A phenylalanine on a loop is the landmark of this site on a bacterial DUF6036 domain-containing protein, and both helices of a 63-residue minibinder meet around it. Every structure and binding change described here is a computational prediction rather than an experimental observation.

The target sequence is MTSDFLEILNALHDHRVEFVIVGGVAAVLHGGSRVTFDLDVVPSLAPESWQSAVDLLWNLGARPRIREPIERIRDVEHVRRWRREKGMLALNFHTPDGRAEVDLLVAQSDAFDDLRQRAVEVTVDRRTFFVASIDDLISMKQRAGRPQDLLDIAELRKIQKRLGRA

The binder starts as MLSEEEKEVLEGIKKLAERFEEAKEESKTKGPEHLKKALSSLRLFAVVKAERLEEALKKRLAQ

Folding the sequences together gives this model.
């Protein structure tokens, strides 16, 4: 089976993984019109949820780019150590056919509860997802401060104006 | 006659097509996986835009 972004999101949802959608996919879910090349999510690091996310991605054929045994990746304490010792920002999984890359933004997971509290619920394909608020998406891009981020911020502000009129 | 919301969704679909053509051109230097990832996101975006258009139409017809 193809492992595109929609199929990965649906599988994560159906396996009750806790996550907040961010990045370019979040912008489109708010109503943006862009092409994106990664699926970015902030996962819960609650052990059961994390283990389900890792197992699901593995079973879909996705493989981590980090060269560590999957049982270490599955173990939340190893992930916390990699953040602390190696400055890990994300755990990337890629599909062998090259159709998808998934960034699990574990460095932001300490803020998971706050991000979810501010998140908007968006229904797509009969499933409801937590999508980071437009304000949080802007804040994330402002902290990065790259020229590409300024264009992304402008699009997000336009979307915010349209939604505010609804 | 289309509502403003319907027009915005349709314009978004047009922009997606333009962005896809850009990704296709970029793939000549970044490799075929670049285009495959763009196609992966396009399927998601098509579902989103179709559902938003349907919602906008329902609002107009419920007048």
């Amino acid at each position: 089976m193809t492992s595109d972004f929609l199929e990965i999101l649906n599988a994560l949802h159906d396996h009750r993984v806790e996550f907040v959608i961010v990045g370019g996919v979040a912008a489109v879910l708010h109503g943006g019109s862009r092409v994106t090349f990664d699926l970015d999510v902030v996962p819960s690091l609650a052990p059961e949820s994390w283990q389900s996310a890792v197992d699901l991605l593995w079973n879909l054929g996705a493989r981590p780019r980090i060269r560590e045994p999957i049982e270490r990746i599955r173990d939340v304490e190893h992930v916390r150590r990699w953040r602390r010792e190696k400055g890990m920002l994300a755990l990337n999984f890629h599909t062998p056919d090259g159709r998808a890359e998934v960034d699990l933004l574990v460095a932001q997971s300490d803020a998971f509860d706050d991000l979810r509290q501010r998140a908007v619920e968006v229904t797509v394909d009969r499933r409801t997802f937590f999508v980071a608020s437009i304000d949080d998406l802007i804040s994330m891009k402002q902290r990065a401060g790259r020229p590409q981020d300024l264009l992304d911020i402008a699009e997000l502000r336009k979307i915010q104006k349209r939604l505010g009129r609804a | 006659m289309l509502s403003e919301e319907e027009k915005e969704v349709l314009e978004g679909i047009k922009k997606l097509a333009e962005r896809f053509e850009e990704a296709k051109e970029e793939s000549k230097t970044k490799g075929p996986e670049h285009l495959k990832k763009a196609l992966s996101s396009l399927r998601l975006f098509a579902v989103v835009k179709a559902e938003r258009l349907e919602e906008a139409l329902k609002k107009r017809l419920a007048q």

That landmark is the target's Phe37. From there, the binder's second helix runs past the target's Phe5, Leu6, Val25, Val28 and Leu29 toward Val124. All mutations are in the binder, and each variant is compared with the parent sequence, the best design so far.

What happens when H34W and S40L enter the second helix? The predicted effect is strongly negative. In the parent sequence, His34 rests on the target's Phe37, and Ser40 hydrogen-bonds to the target backbone at Phe5 and Arg99. The variant cannot be placed reliably, so crowding by the larger side chains is only a guess.

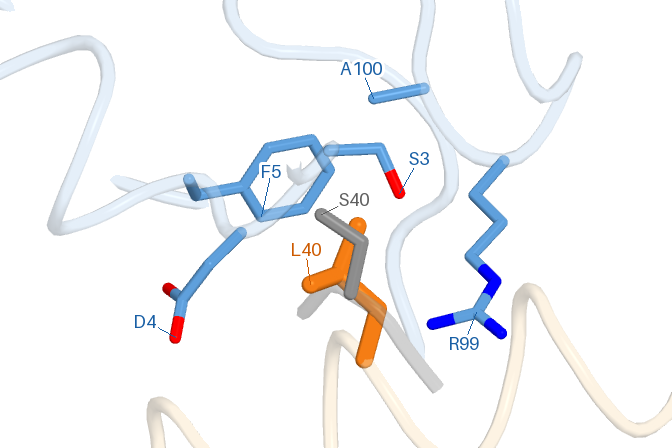
S40L is shown with the old side chain in gray, the new one in orange, and target residues including Asp4, Phe5 and Arg99 in blue. Throughout, dashed lines are the polar contacts of just the one model drawn; the text goes by what most predictions agree on, which may be fewer bonds.

How does S40D fare alongside E51Q? The variant scores far below the parent sequence. Gln51 keeps the hydrogen bond to the target's Asp125 backbone and adds one to Thr123, but Asp40 loses serine's hydrogen bonds. A carboxylate may be unwelcome beside the target's acidic Asp4.

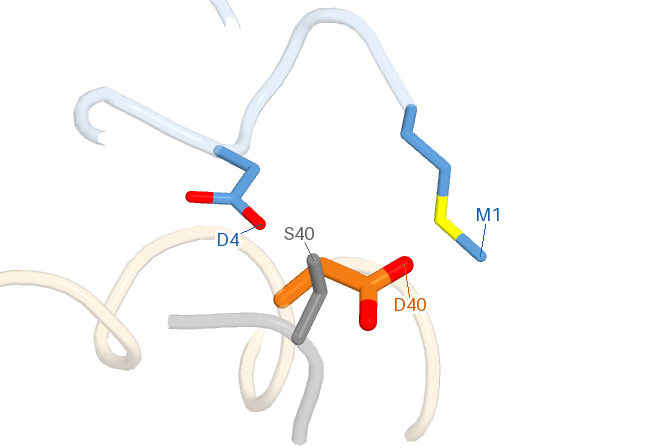
S40D appears near target Met1 and Asp4, with the old binder laid onto the new pose.

What do V47T and K49M do farther along this helix? They are predicted to be about neutral, and the parent sequence stays. Position 47 shifts from the target's Leu6 to Val124 and Asp125, while Met49 gives up a hydrogen bond to the target's Gly32 backbone. That bond seems dispensable, or its loss is offset.

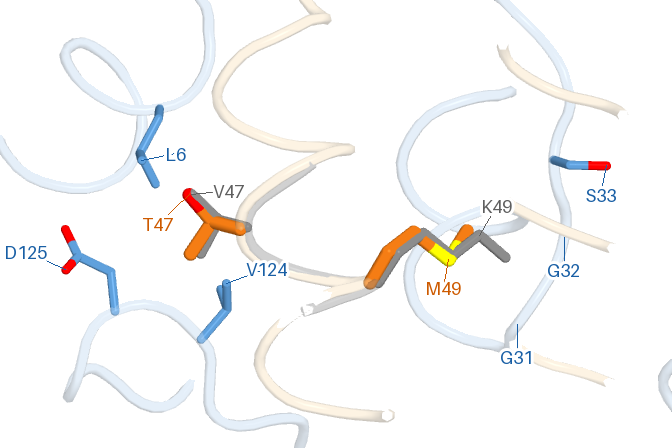
V47T and K49M are shown with target Leu6, Gly32, Val124 and Asp125.

What follows from F45R with E51F? The pair is expected to reduce affinity sharply. No dependable complex emerges, but the original Phe45 lies against the target's Val28, Arg34 and Thr36, where burying a charge could be costly. The binder's Glu51 also loses its polar side chain.

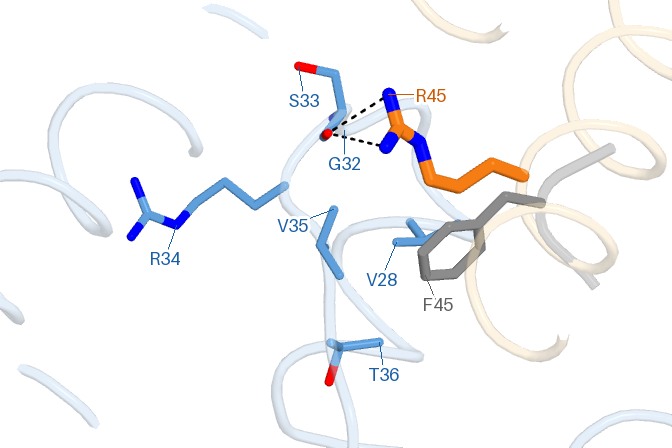
F45R is shown with target Val28, Arg34, Val35 and Thr36.

How about L16A in the first helix and R52Q in the second? The predicted effect is positive, and both are carried forward. Arg52 only grazes the target, whereas Gln52 hydrogen-bonds to its backbone at Val28 and Leu29, a role that suits an amide. Ala16 gives up leucine's contacts with the target's Ser33 and Arg34, while the binder's Arg19 and Ser41 now reach target Phe37. Either mutation could be responsible.

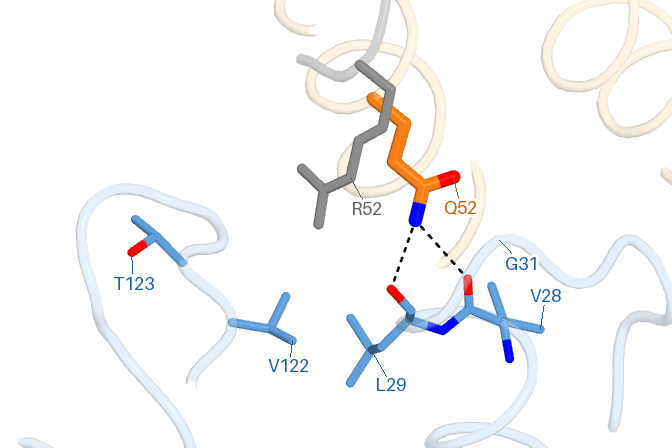
R52Q appears beside target Val28, Leu29 and Val122.

What comes of E33K and K36Y, early in the second helix? This variant scores above the parent sequence and replaces it. Lys33 stays against the target's Asp97 and Gly98 and adds a hydrogen bond to its Pro96 backbone, while Tyr36 lies more fully against target Arg99. Lysine plausibly suits the neighborhood of Asp97 better than glutamate, though neither mutation is tested alone.

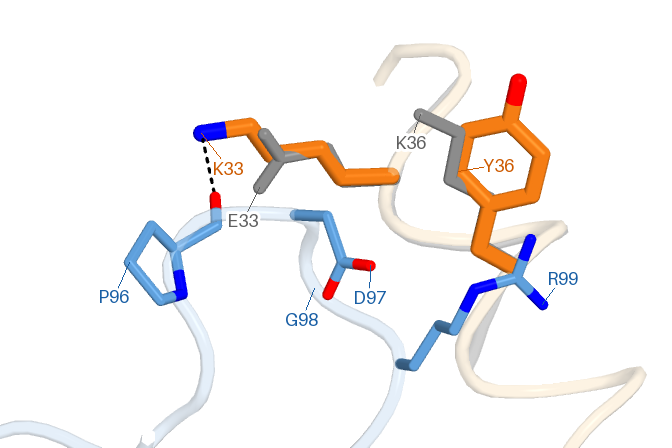
E33K and K36Y face the target loop from Pro96 to Arg99.

What if S40L is paired with A23G? The combination is predicted to be highly deleterious. Gly23, in the first helix, loses contact with the target's Phe37 and may loosen that helix. Leu40 has a main-chain hydrogen bond with target Phe5 but lacks serine's bond to Arg99.

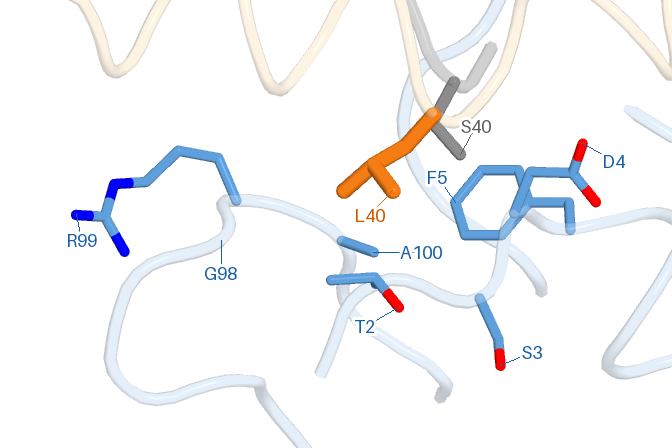
S40L is shown among target Asp4, Phe5, Arg99 and Ala100.

Where do S41V and R43Y leave the design? It scores far below the parent sequence. Val41 still touches the target's Phe5 and Phe37 but has no hydroxyl for its Thr36 backbone. Tyr43 trades a salt bridge with target Asp4 for contact with Leu6. Nonpolar contact apparently cannot replace these polar links.

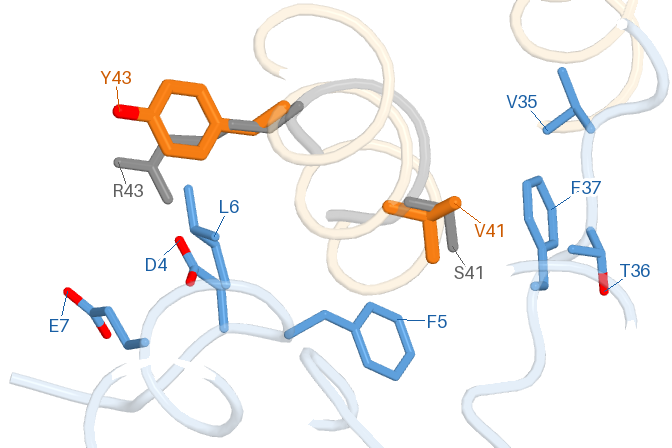
S41V and R43Y appear with target Asp4, Leu6, Thr36 and Phe37.

What is the effect of combining K15P, L44I, V48M and E51K? They are expected to reduce affinity greatly. Ile44 loses the target's Leu6 and Leu9 while gaining Leu29, Met48 leaves target Val28 and Val124, and Lys51 drops the hydrogen bond to target Asp125. Proline may also distort the first helix, so the cause is unresolved.

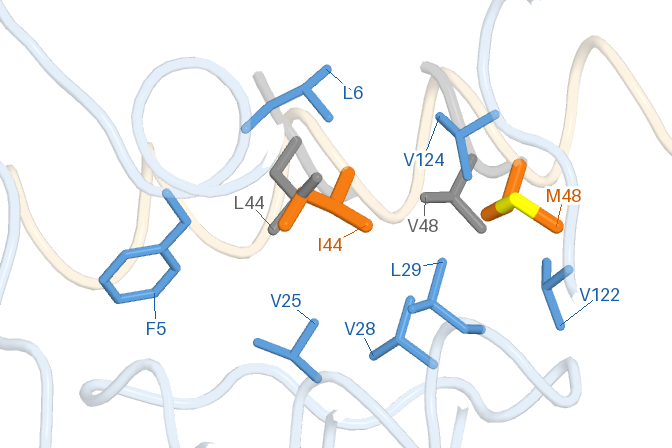
L44I and V48M are shown with target Leu6, Val25, Leu29 and Val124.

How does the binder respond to Y36H, S40T, S41R and E51Y? The predicted effect is markedly negative. Arg41 gains a salt bridge with the target's Asp38, and Tyr51 bonds to the target backbone at Thr123 instead of Asp125. However, His36 only brushes target Arg99, and the serines' hydrogen bonds to target Phe5 and Thr36 disappear. Those positions may have little room for larger residues.

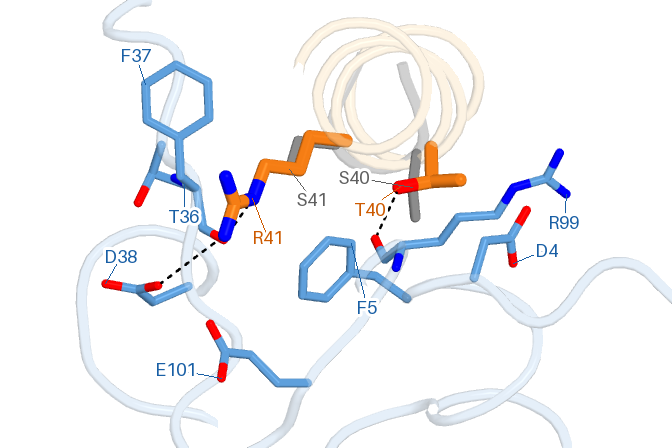
S40T and S41R appear with target Phe5, Thr36, Asp38 and Arg99.

What about E8S, L44R, V47T and E51L together? They are predicted to be severely deleterious, and the model finds no trustworthy binding arrangement. In the parent sequence, Leu44 nestles among the target's Phe5, Leu6, Leu9 and Val25, probably a poor home for arginine. Ser8 also lacks the charge for a salt bridge with target Arg162.

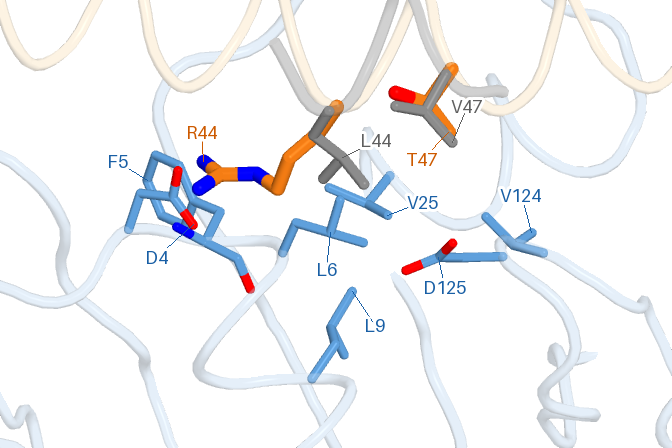
L44R and V47T are laid onto the earlier design's pose, near target Phe5, Leu6, Leu9 and Val25.

How do K37L and Q52T compare with the parent sequence? The variant scores below it. Leu37 keeps contact with the target's Phe5 and Phe37 but forfeits the salt bridge to Glu101. Thr52 makes no lasting contact, perhaps being too short to reach the target backbone.

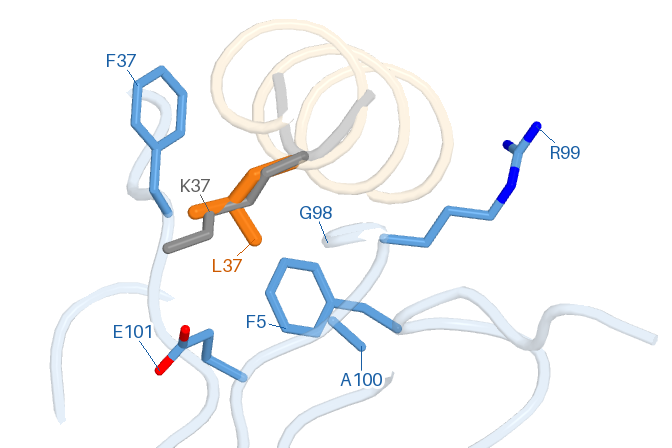
K37L is shown with target Phe5, Phe37 and Glu101.

What results from S40A with R43L? The pair is expected to reduce affinity substantially. Ala40 loses the hydrogen bonds to the target's Phe5 and Arg99, and Leu43 loses the salt bridge to its Asp4. Small size alone may be insufficient at position 40, although the two mutations cannot be separated.

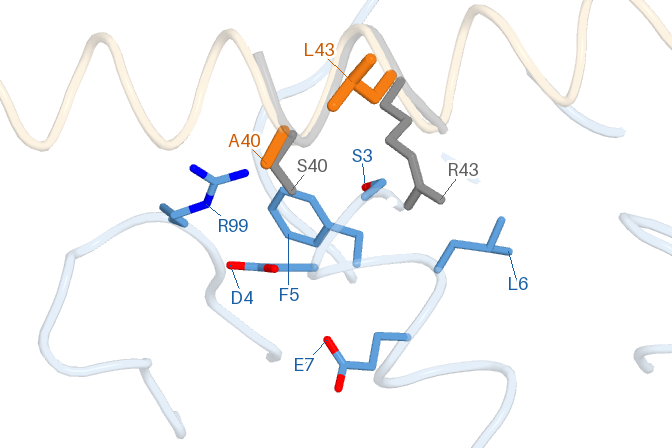
S40A and R43L appear near target Ser3, Asp4, Phe5 and Arg99.

What happens with A38K and Q52S? The predicted effect is large and negative. Ser52, like threonine, fails to hold the target backbone. Lys38 still meets the target's Phe37, but the binder's Ala23 and His34 no longer do, suggesting that the longer side chain disturbs the fit around the ring.

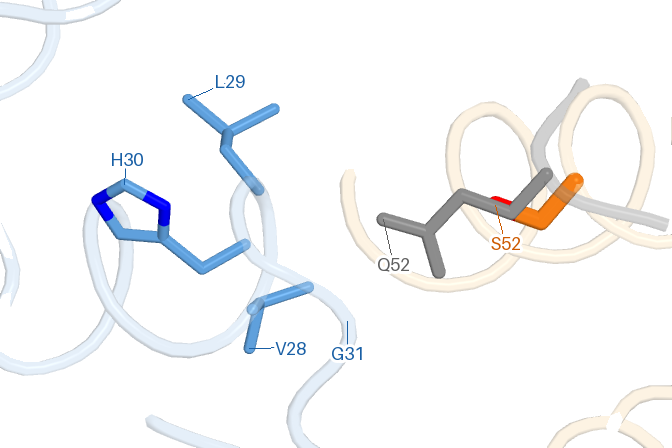
Q52S is shown beside the target stretch from Val28 to Gly31.

What if Y36K and Q52R restore two starting residues? The variant scores far below the parent sequence. Lys36 maintains contact with the target's Arg99, whereas Arg52 loses the hydrogen bonds to its Val28 and Leu29. The contacts point to position 52 as the likelier cause.

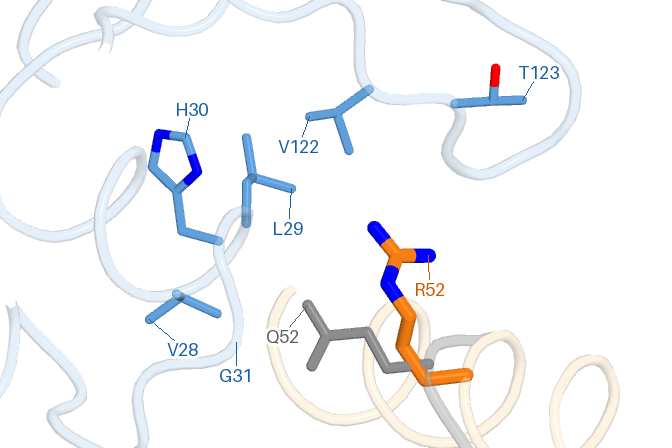
Q52R appears with target Val28, Leu29 and Val122.

How does Y36K fare with E8D, V48I and K49Y? This set is predicted to be beneficial, and all four are kept. Tyr49 exchanges hydrogen bonds to the target's Gly31 and Gly32 for contact with Val28 and Val35, a plausible match for an aromatic ring. Asp8 preserves the salt bridge to target Arg162, Lys36 stays on target Arg99, and Ile48 retains target Leu29 and Val124. No mutation earns sole credit, but the presence of Y36K here further implicates Q52R in the preceding variant.

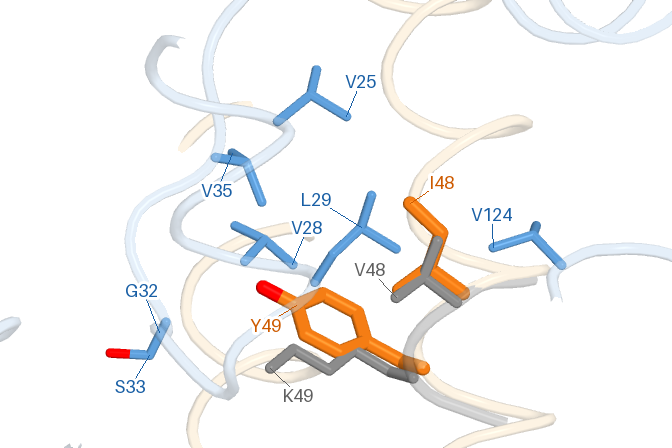
K49Y and V48I are shown with target Val28, Leu29, Val35 and Val124.

This last variant is the best overall and scores far above the starting design. It carries E8D, L16A, E33K, V48I, K49Y and R52Q, with position 36 back at lysine, and its interface is predicted with confidence.

Its sequence is MLSEEEKDVLEGIKKAAERFEEAKEESKTKGPKHLKKALSSLRLFAVIYAEQLEEALKKRLAQ

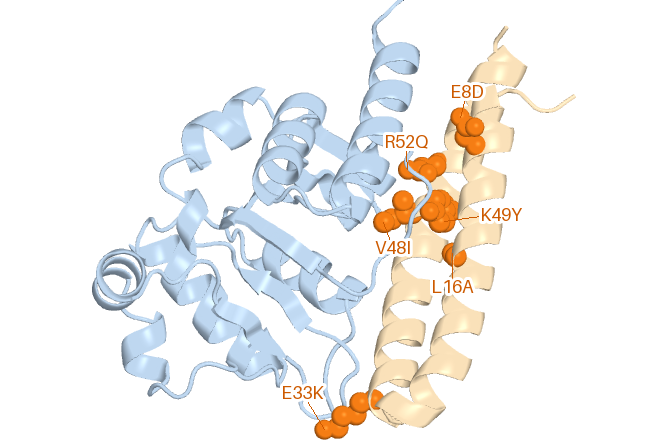
The final complex shows the target in pale blue and the binder in pale orange, with side chains that differ from the start as orange spheres.

The predictions favor a binder whose second helix combines a hydrophobic face with well-placed polar groups. Leu44, Phe45, Ile48 and Tyr49 cover the target's nonpolar surface from Phe5 and Leu6 across to Val28, Leu29 and Val35. Small binder residues, Ala23 and Ala38, fit around the target's Phe37.

The target's backbone appears to want small hydroxyls at binder positions 40 and 41 and the reach of glutamine at 52. Every variant replacing Ser40, Ser41 or Gln52 scores lower, though always alongside other mutations. The favored charges pair binder Asp8, Lys37 and Arg43 with target Arg162, Glu101 and Asp4, respectively, and place binder Lys33 beside target Asp97. Positions 36 and 47 seem more tolerant. The predictions argue against charges at 44 or 45, bulk at 38, 40 or 41, the loss of those salt bridges, and proline or glycine substitutions in the first helix.